# Substitutions in a minibinder against a fucolectin-like protein

The target is a fucolectin-like protein from Cyprininae.

Target sequence: MNMRVVFKSLLFLLGFFSVQTKGGTEVNIATWGKANQSTQAYNWYPSNALDGKNSTCTHTDVQSDPWWKLDLMKTYSVNRVTITNRHDCCSYRINGSEIRVGNNSSDLFRNPVCAVVSSIPAGATYSYSCGGMKGRYVTVNIPGTSKILTLCEVEVYVIFPGNSEPQSKCLLAQIRAKQSLFPRPKCRKE

Starting binder sequence: MSNLPFDFEREFRALLFQLSNPGDLRSLERAIRDAQRFFRRYRAASGATAEQKEKALRLQYALDDAKAAAAKRRREERARRGGGQ

Co-folded model of the target and the binder:
């Protein structure tokens, strides 16, 4: 193996390991979006699933096929979704929920199913792999009649090469600045 | 078309409203007791229609939510008094 190949491979592993790391860095982007729900009971707003508080929850009225919808504002490759269930009672209500990821805003049931929630213990947080499904909308719905959907927190994780890459890009910029007349940039994504 | 020995529809409407729109903790606890009395009579009777069974399920959901809310409010009141705040 020649020195140029070894050096490029090692730099690739260090730089592209930071830049091309398998899986990259996950970022919860749920708070970048706007939530809605099909109906509402009490003052349990759809945004309660996005407030970082497991103690506040969304709550639909009793209805057929209740849903909660998150508009991410553009299409992302969704890696996984986490759901925190209600802690004070009624944990069974979420059973059979479908997590969907897709681009249909008006007919949520056309969006592909990422996962089915069989059950989540009271107050627990479960993670569901979506495998990079592309969608602008992430929804949770319960098929059937006389259902209530309650979600206390929803997180949506997207893998960004940029999260590990900005550190590598910043390192590369520092190396170039050392070789030039320009000041070294500070790495703001530390 | 009810075979029940009481005015199901009137009581259902009143209880659902009271459980869904409680005032203070005392009002919430009264609504819970009244709903529990309703369900004792409902379970003791026979002849509920399919529509009445659906409404009873909706009322049971509201009752379960109300009981959890009352428990939370009692804890919060105790914390305020016991914490010296």
């Amino acid at each position: 193996m020649n020195m140029r190949v070894v050096f490029k491979s090692l730099l690739f592993l260090l730089g592209f390991f930071s830049v091309q790391t398998k899986g990259g860095t996950e970022v919860n982007i749920a708070t970048w979006g706007k939530a809605n729900q099909s109906t509402q009971a009490y003052n349990w707003y759809p945004s309660n699933a996005l407030d970082g508080k497991n103690s506040t929850c969304t709550h639909t009225d009793v209805q057929s096929d209740p849903w909660w919808k998150l508009d991410l504002m553009k299409t992302y490759s969704v890696n996984r979704v986490t759901i925190t269930n209600r802690h004070d009672c009624c944990s069974y209500r979420i059973n059979g929920s479908e997590i969907r990821v897709g681009n249909n805003s008006s007919d949520l049931f056309r969006n592909p199913v990422c996962a089915v929630v069989s059950s989540i213990p009271a107050g627990a947080t479960y993670s569901y792999s979506c495998g990079g499904m592309k969608g602008r909308y992430v929804t949770v719905n319960i098929p059937g009649t006389s259902k209530i959907l309650t979600l206390c927190e929803v997180e949506v994780y997207v893998i960004f090469p940029g999260n590990s890459e900005p550190q590598s890009k910043c390192l590369l910029a520092q190396i170039r600045a050392k070789q030039s007349l320009f000041p070294r940039p500070k790495c703001r994504k530390e | 078309m009810s075979n029940l020995p009481f005015d199901f529809e009137r009581e259902f409407r009143a209880l659902l409203f009271q459980l869904s729109n409680p005032g203070d903790l005392r009002s919430l606890e009264r609504a819970i007791r009244d709903a529990q009395r309703f369900f004792r009579r409902y379970r003791a009777a026979s002849g509920a229609t399919a529509e009445q069974k659906e409404k009873a399920l909706r009322l049971q959901y509201a009752l379960d939510d109300a009981k959890a809310a009352a428990a939370k409010r009692r804890r919060e009141e105790r914390a305020r008094r016991g914490g010296g705040q």

All structures and binding changes described here are computational predictions, and none has been checked by experiment.

## Design 1: D64A

Binder residue D64, on helix 3, lies lightly against the target's C89, C90, Y92 and R93. Replacing it with alanine is expected to reduce affinity sharply, and the starting design remains the running best.

The variant has no reliable modelled pose, so there are no new contacts to inspect. Such light contacts do not explain so large a loss, although the carboxylate may offer useful negative charge near target R93.

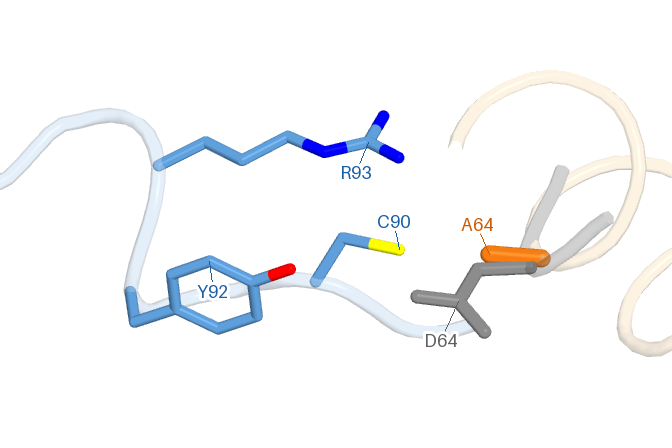
D64A beside target C90, Y92 and R93, with the old side chain in gray, the new one in orange and target residues in blue. Only one of the repeated predictions is pictured each time, with dashes for its possible hydrogen bonds; the discussion ignores those that don't recur across predictions.

## Design 2: D65E/A68P

Both substitutions are on helix 3. Binder D65 hydrogen bonds to target Y42 and H59, rests against Y42, and forms salt bridges with R86 and R93. Binder A68 sits against target D88 and C89. The variant is predicted to bind far more weakly than the running best.

Its placement on the target is uncertain. Glutamate may push the carboxylate past its partners, and proline may distort the helix, but this design cannot separate the two effects.

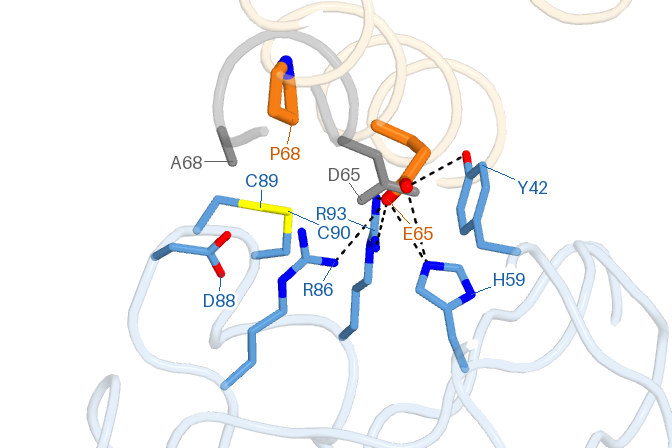
D65E/A68P with target Y42, H59, R86, D88, C89 and R93.

## Design 3: S20N/D65H

Binder S20, on helix 1, only grazes target Y42, while D65 holds the polar network just described. Predicted binding is greatly reduced.

No dependable complex emerges. Histidine is bulkier than aspartate and lacks the negative charge that suits the target's arginines, which makes it the likelier cause, though S20N may contribute.

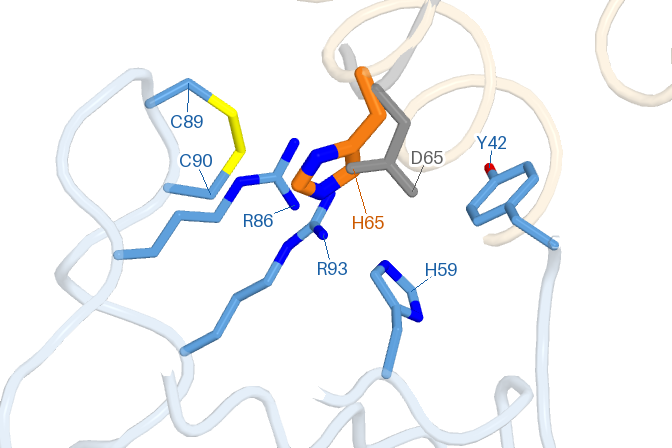
D65H, superimposed on the earlier design's pose, with target Y42, H59, R86 and R93.

## Design 4: S20D/A68T

Here the serine near target Y42 becomes aspartate, and the alanine against target D88 and C89 becomes threonine. The pair is expected to reduce affinity substantially.

The binder's position is again unresolved. Threonine branches close to the backbone, so it may crowd a snug site, and it favors helices less than alanine does. The added negative charge at position 20 could also be responsible.

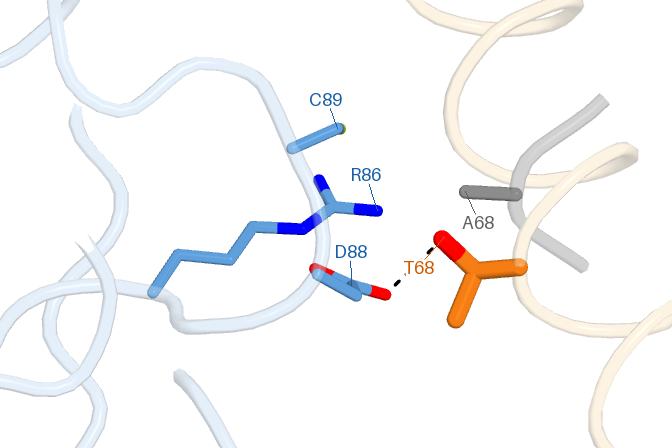
A68T next to target R86, D88 and C89.

## Design 5: R58Q/D64N

On helix 3, binder R58 leans on target V62, and D64 brushes the target's C89, C90, Y92 and R93. This design is predicted to bind much more weakly.

There is no trustworthy pose to read. Asparagine keeps roughly the shape of aspartate without its charge, so the result fits a role for negative charge at position 64. The accompanying R58Q prevents a firm conclusion.

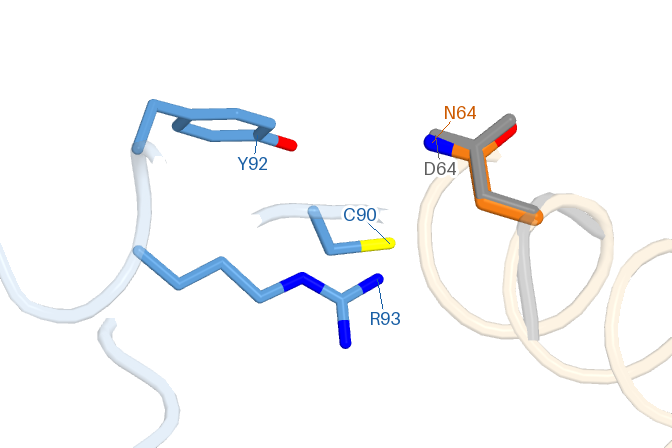
D64N, superimposed on the earlier design's pose, near target C90, Y92 and R93.

## Design 6: L57T/A68H

Binder L57, on helix 3, makes only glancing contact with target S146, whereas A68 fits against target D88 and C89. With both replaced, predicted binding is heavily reduced.

The model cannot place the binder with confidence. A histidine ring may need more room than position 68 offers, and losing the leucine could also destabilize the helix.

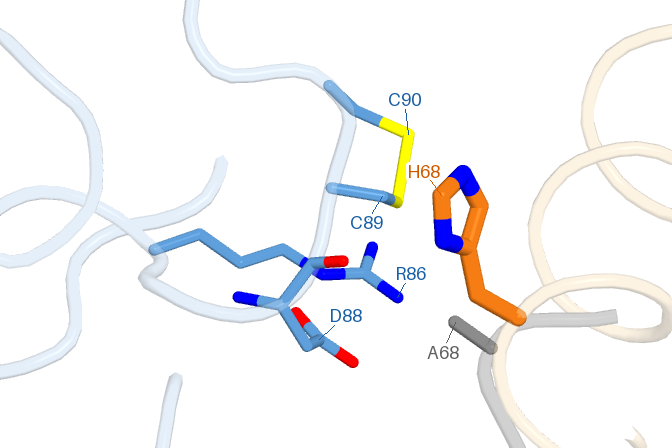
A68H among target R86, D88, C89 and C90.

## Design 7: L57R/A68N

The same binder positions, by target S146 and by D88 and C89, now take arginine and asparagine. A large drop in affinity is expected.

No binding mode is well supported. Every replacement of A68 so far accompanies a severe predicted loss, which suggests a need for a small, helix-friendly residue. Each comes with a second substitution, however, so the evidence is indirect.

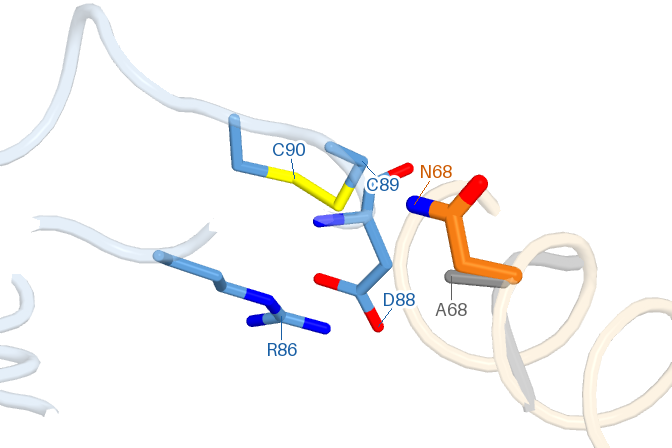
A68N, superimposed on the earlier design's pose, with target R86, D88, C89 and C90.

## Design 8: L57P/A62L

Both original residues lie on helix 3 at the fringe of the interface: binder L57 skims target S146, and binder A62 skims target Y42. The variant is predicted to bind far more weakly.

The complex is too uncertain to assign contacts. Proline could disrupt the helix that carries most of the interface, or leucine could be too bulky at position 62.

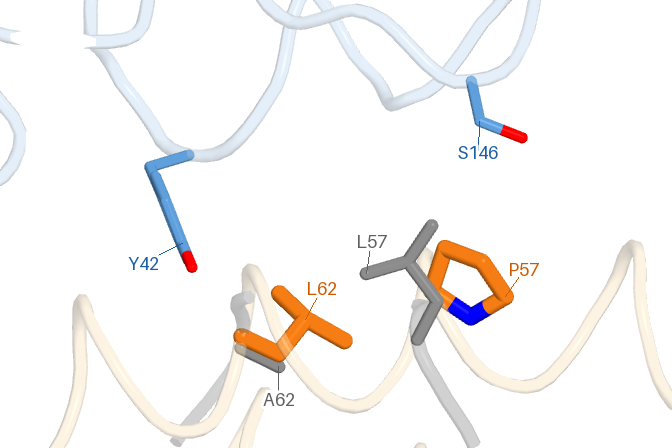
L57P/A62L with target S146 and Y42.

## Design 9: D65R

This substitution changes only the binder aspartate that engages target Y42, H59, R86 and R93. It is expected to reduce affinity drastically.

No convincing pose remains. The likely reason is that a long, positive side chain faces the target's arginines, trading salt bridges for repulsion.

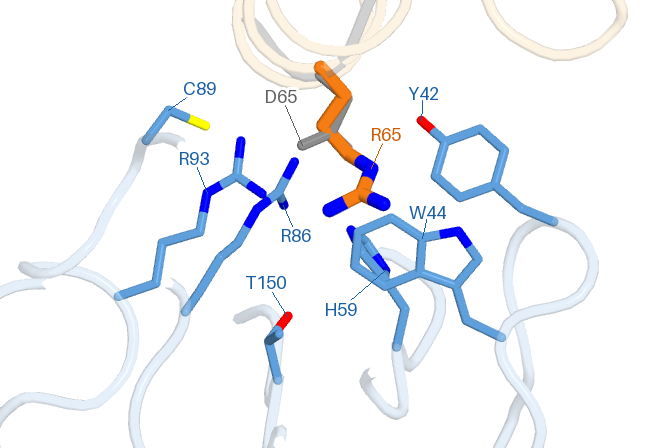
D65R, superimposed on the earlier design's pose, with target Y42, H59, R86 and R93.

## Design 10: D65E

Glutamate now replaces D65 on its own, keeping the charge that pairs with target R86 and R93 while adding a methylene group. Predicted binding is severely reduced.

The binder has no well-defined placement, so charge alone appears insufficient. Aspartate probably has just the reach to meet those arginines along with target Y42 and H59. Since D65E is damaging by itself, design 2 says little about A68P.

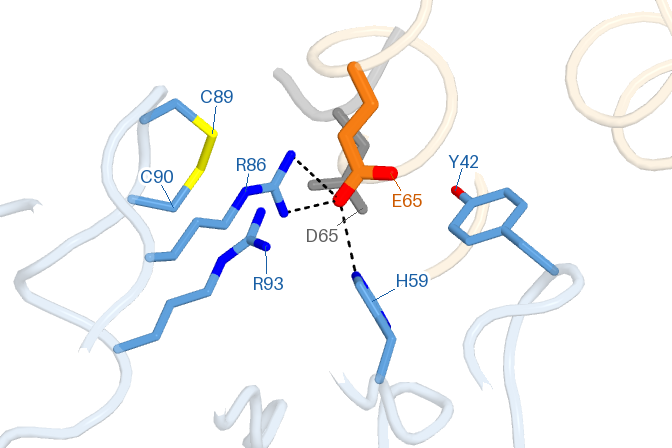
D65E with target Y42, H59, R86 and R93.

## Design 11: Y61W

Binder Y61, on helix 3, nestles against target V62 and I148. It also hydrogen bonds to the backbone of target S146 and makes a backbone hydrogen bond with R93. The tryptophan variant is predicted to bind much more weakly.

Its pose is unreliable. Tryptophan is still aromatic, but it is wider and has no hydroxyl, so it probably cannot reproduce tyrosine's combination of fit and hydrogen bonding.

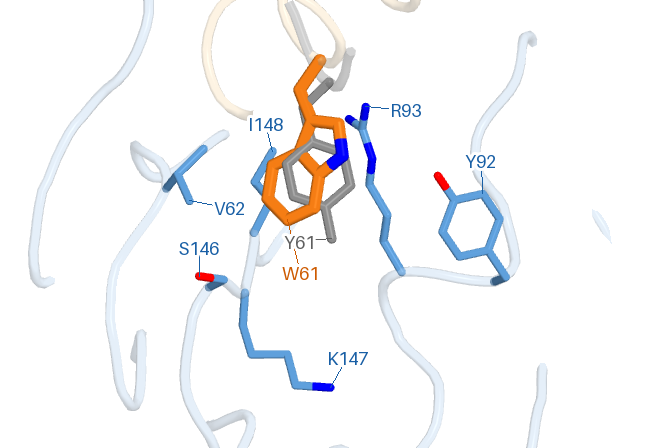
Y61W among target V62, R93, S146 and I148.

## Design 12: D64F/D65H

These substitutions replace neighboring binder aspartates: D64, lightly touching target C89, C90, Y92 and R93, and D65, bonded to Y42, H59, R86 and R93. Together they are expected to reduce affinity greatly.

No credible complex is obtained. Putting rings in place of both carboxylates near target R93 plausibly spoils both charge and shape matching, though their separate contributions are unknown.

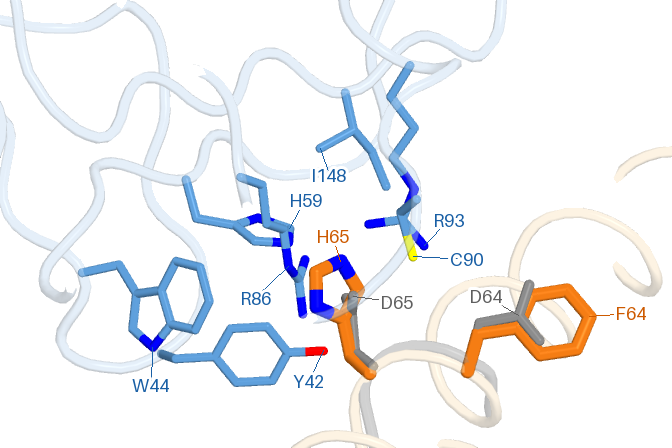
D64F/D65H, superimposed on the earlier design's pose, with target Y42, H59, R86, C90 and R93.

## Design 13: A69F

Binder A69, a helical turn beyond D65, has no consistent contact with the target. With phenylalanine there, predicted binding is improved. This design becomes the running best, and A69F is carried forward.

The new ring lies against target Y42 and W44. It likely covers aromatic surface that alanine cannot reach, extending the interface without replacing a residue that already contributes.

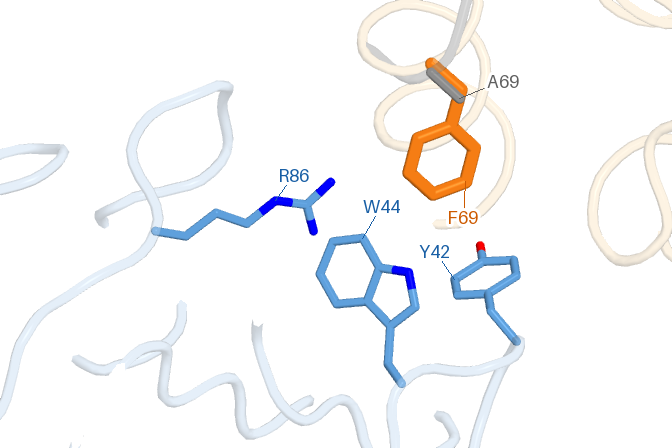
A69F with target Y42, W44 and R86.

## Design 14: S20K/R58A

In the running best, binder S20 is just within reach of target Y42, and binder R58 rests on target V62. The double variant is predicted to bind more tightly and becomes the running best, keeping both substitutions alongside A69F.

K20 now lies along target Y42 and forms a salt bridge with target D61, while A58 still contacts V62. Lysine seems well suited because its hydrocarbon stem can cover a ring while its charged tip reaches a carboxylate. Neither substitution is tested alone, so the gain belongs to the pair.

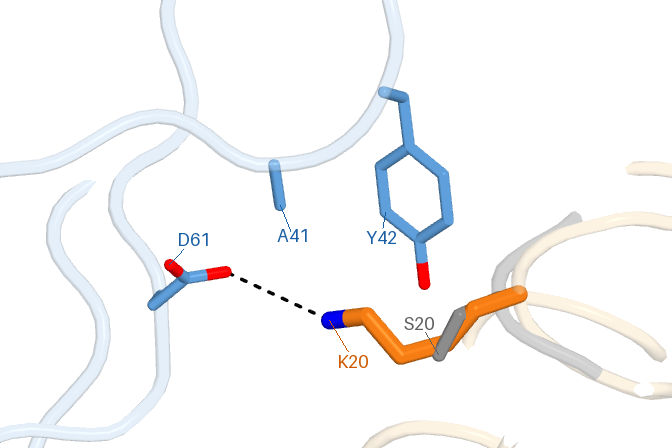
S20K with target A41, Y42 and D61.

## Design 15: E54M

Binder E54, on helix 3, has only marginal contact with target S146. With methionine in its place, predicted binding is essentially unchanged, and the substitution is not kept.

M54 touches S146 just as lightly. This position is probably too peripheral for a switch from charged to hydrophobic to matter much.

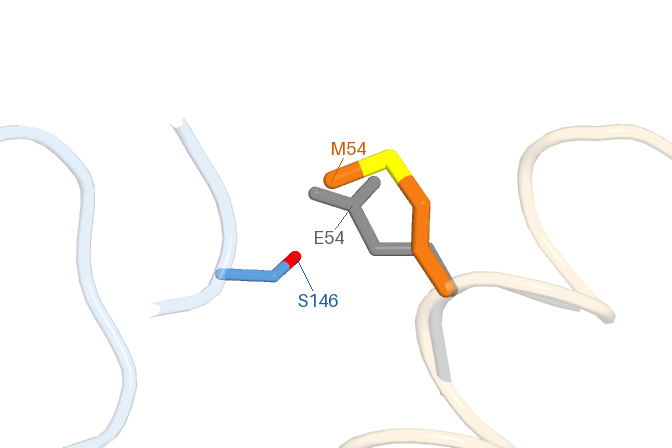
E54M near target S146.

## Design 16: D64Y

Binder D64 still grazes target C89, C90, Y92 and R93 in the running best. Substituting tyrosine is expected to reduce affinity, so it is not carried forward.

Y64 brushes C89, C90 and R93 but no longer Y92, and its ring gains no substantial packing. Like the other replacements here, it removes negative charge near R93, which may explain the loss. The penalty is milder than for D64A, but the backgrounds differ, so the two cannot be compared directly.

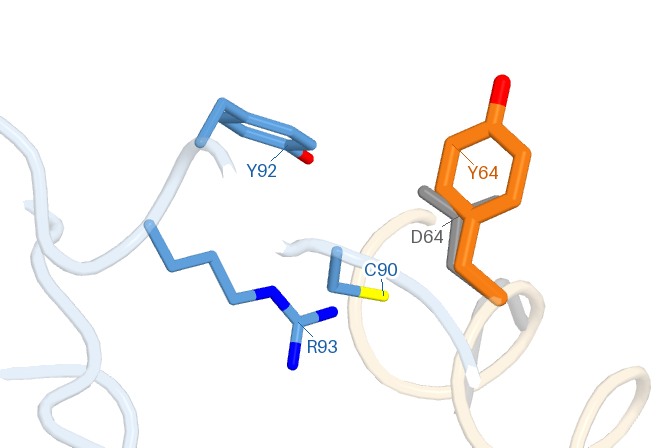
D64Y beside target C90, Y92 and R93.

## What the predictions favor

The best design overall is design 14, which carries S20K/R58A/A69F. It is predicted to bind far more tightly than the starting design, and its interface is modelled with confidence.

Final binder sequence: MSNLPFDFEREFRALLFQLKNPGDLRSLERAIRDAQRFFRRYRAASGATAEQKEKALALQYALDDAKAFAAKRRREERARRGGGQ

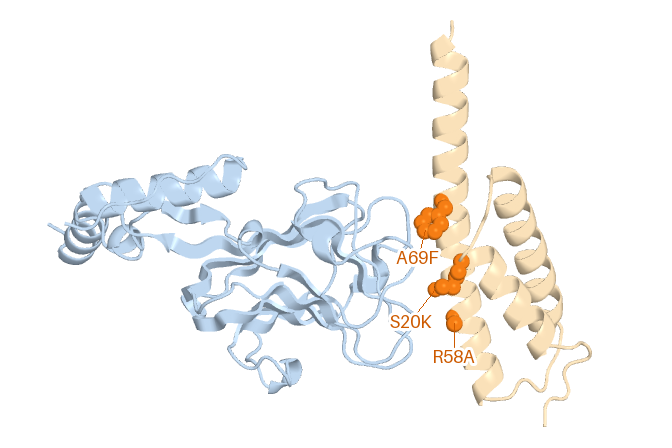
The whole final complex, with the target in pale blue, the binder in pale orange and the side chains that differ from the start as orange spheres.

The predictions favor an interface centered on binder helix 3. Position 65 calls for aspartate, whose short acidic side chain engages target Y42, H59, R86 and R93. Position 61 favors tyrosine, which fits against target V62, R93 and I148 and hydrogen bonds to the S146 backbone. Aspartate is also preferred at 64 despite its light contacts, and alanine is the safest choice at 68, against target D88 and C89.

Around that core, the predictions reward phenylalanine at 69, covering target Y42 and W44. They also favor lysine at 20, reaching target Y42 and D61, in combination with alanine at 58 against target V62. Position 54 accepts glutamate or methionine.

Avoid lengthening D65 or reversing its charge, enlarging Y61 to tryptophan, and removing the carboxylate at 64. Larger residues at 68, changes at 57 or 62, and prolines in helix 3 also look risky, although that evidence comes only from paired substitutions.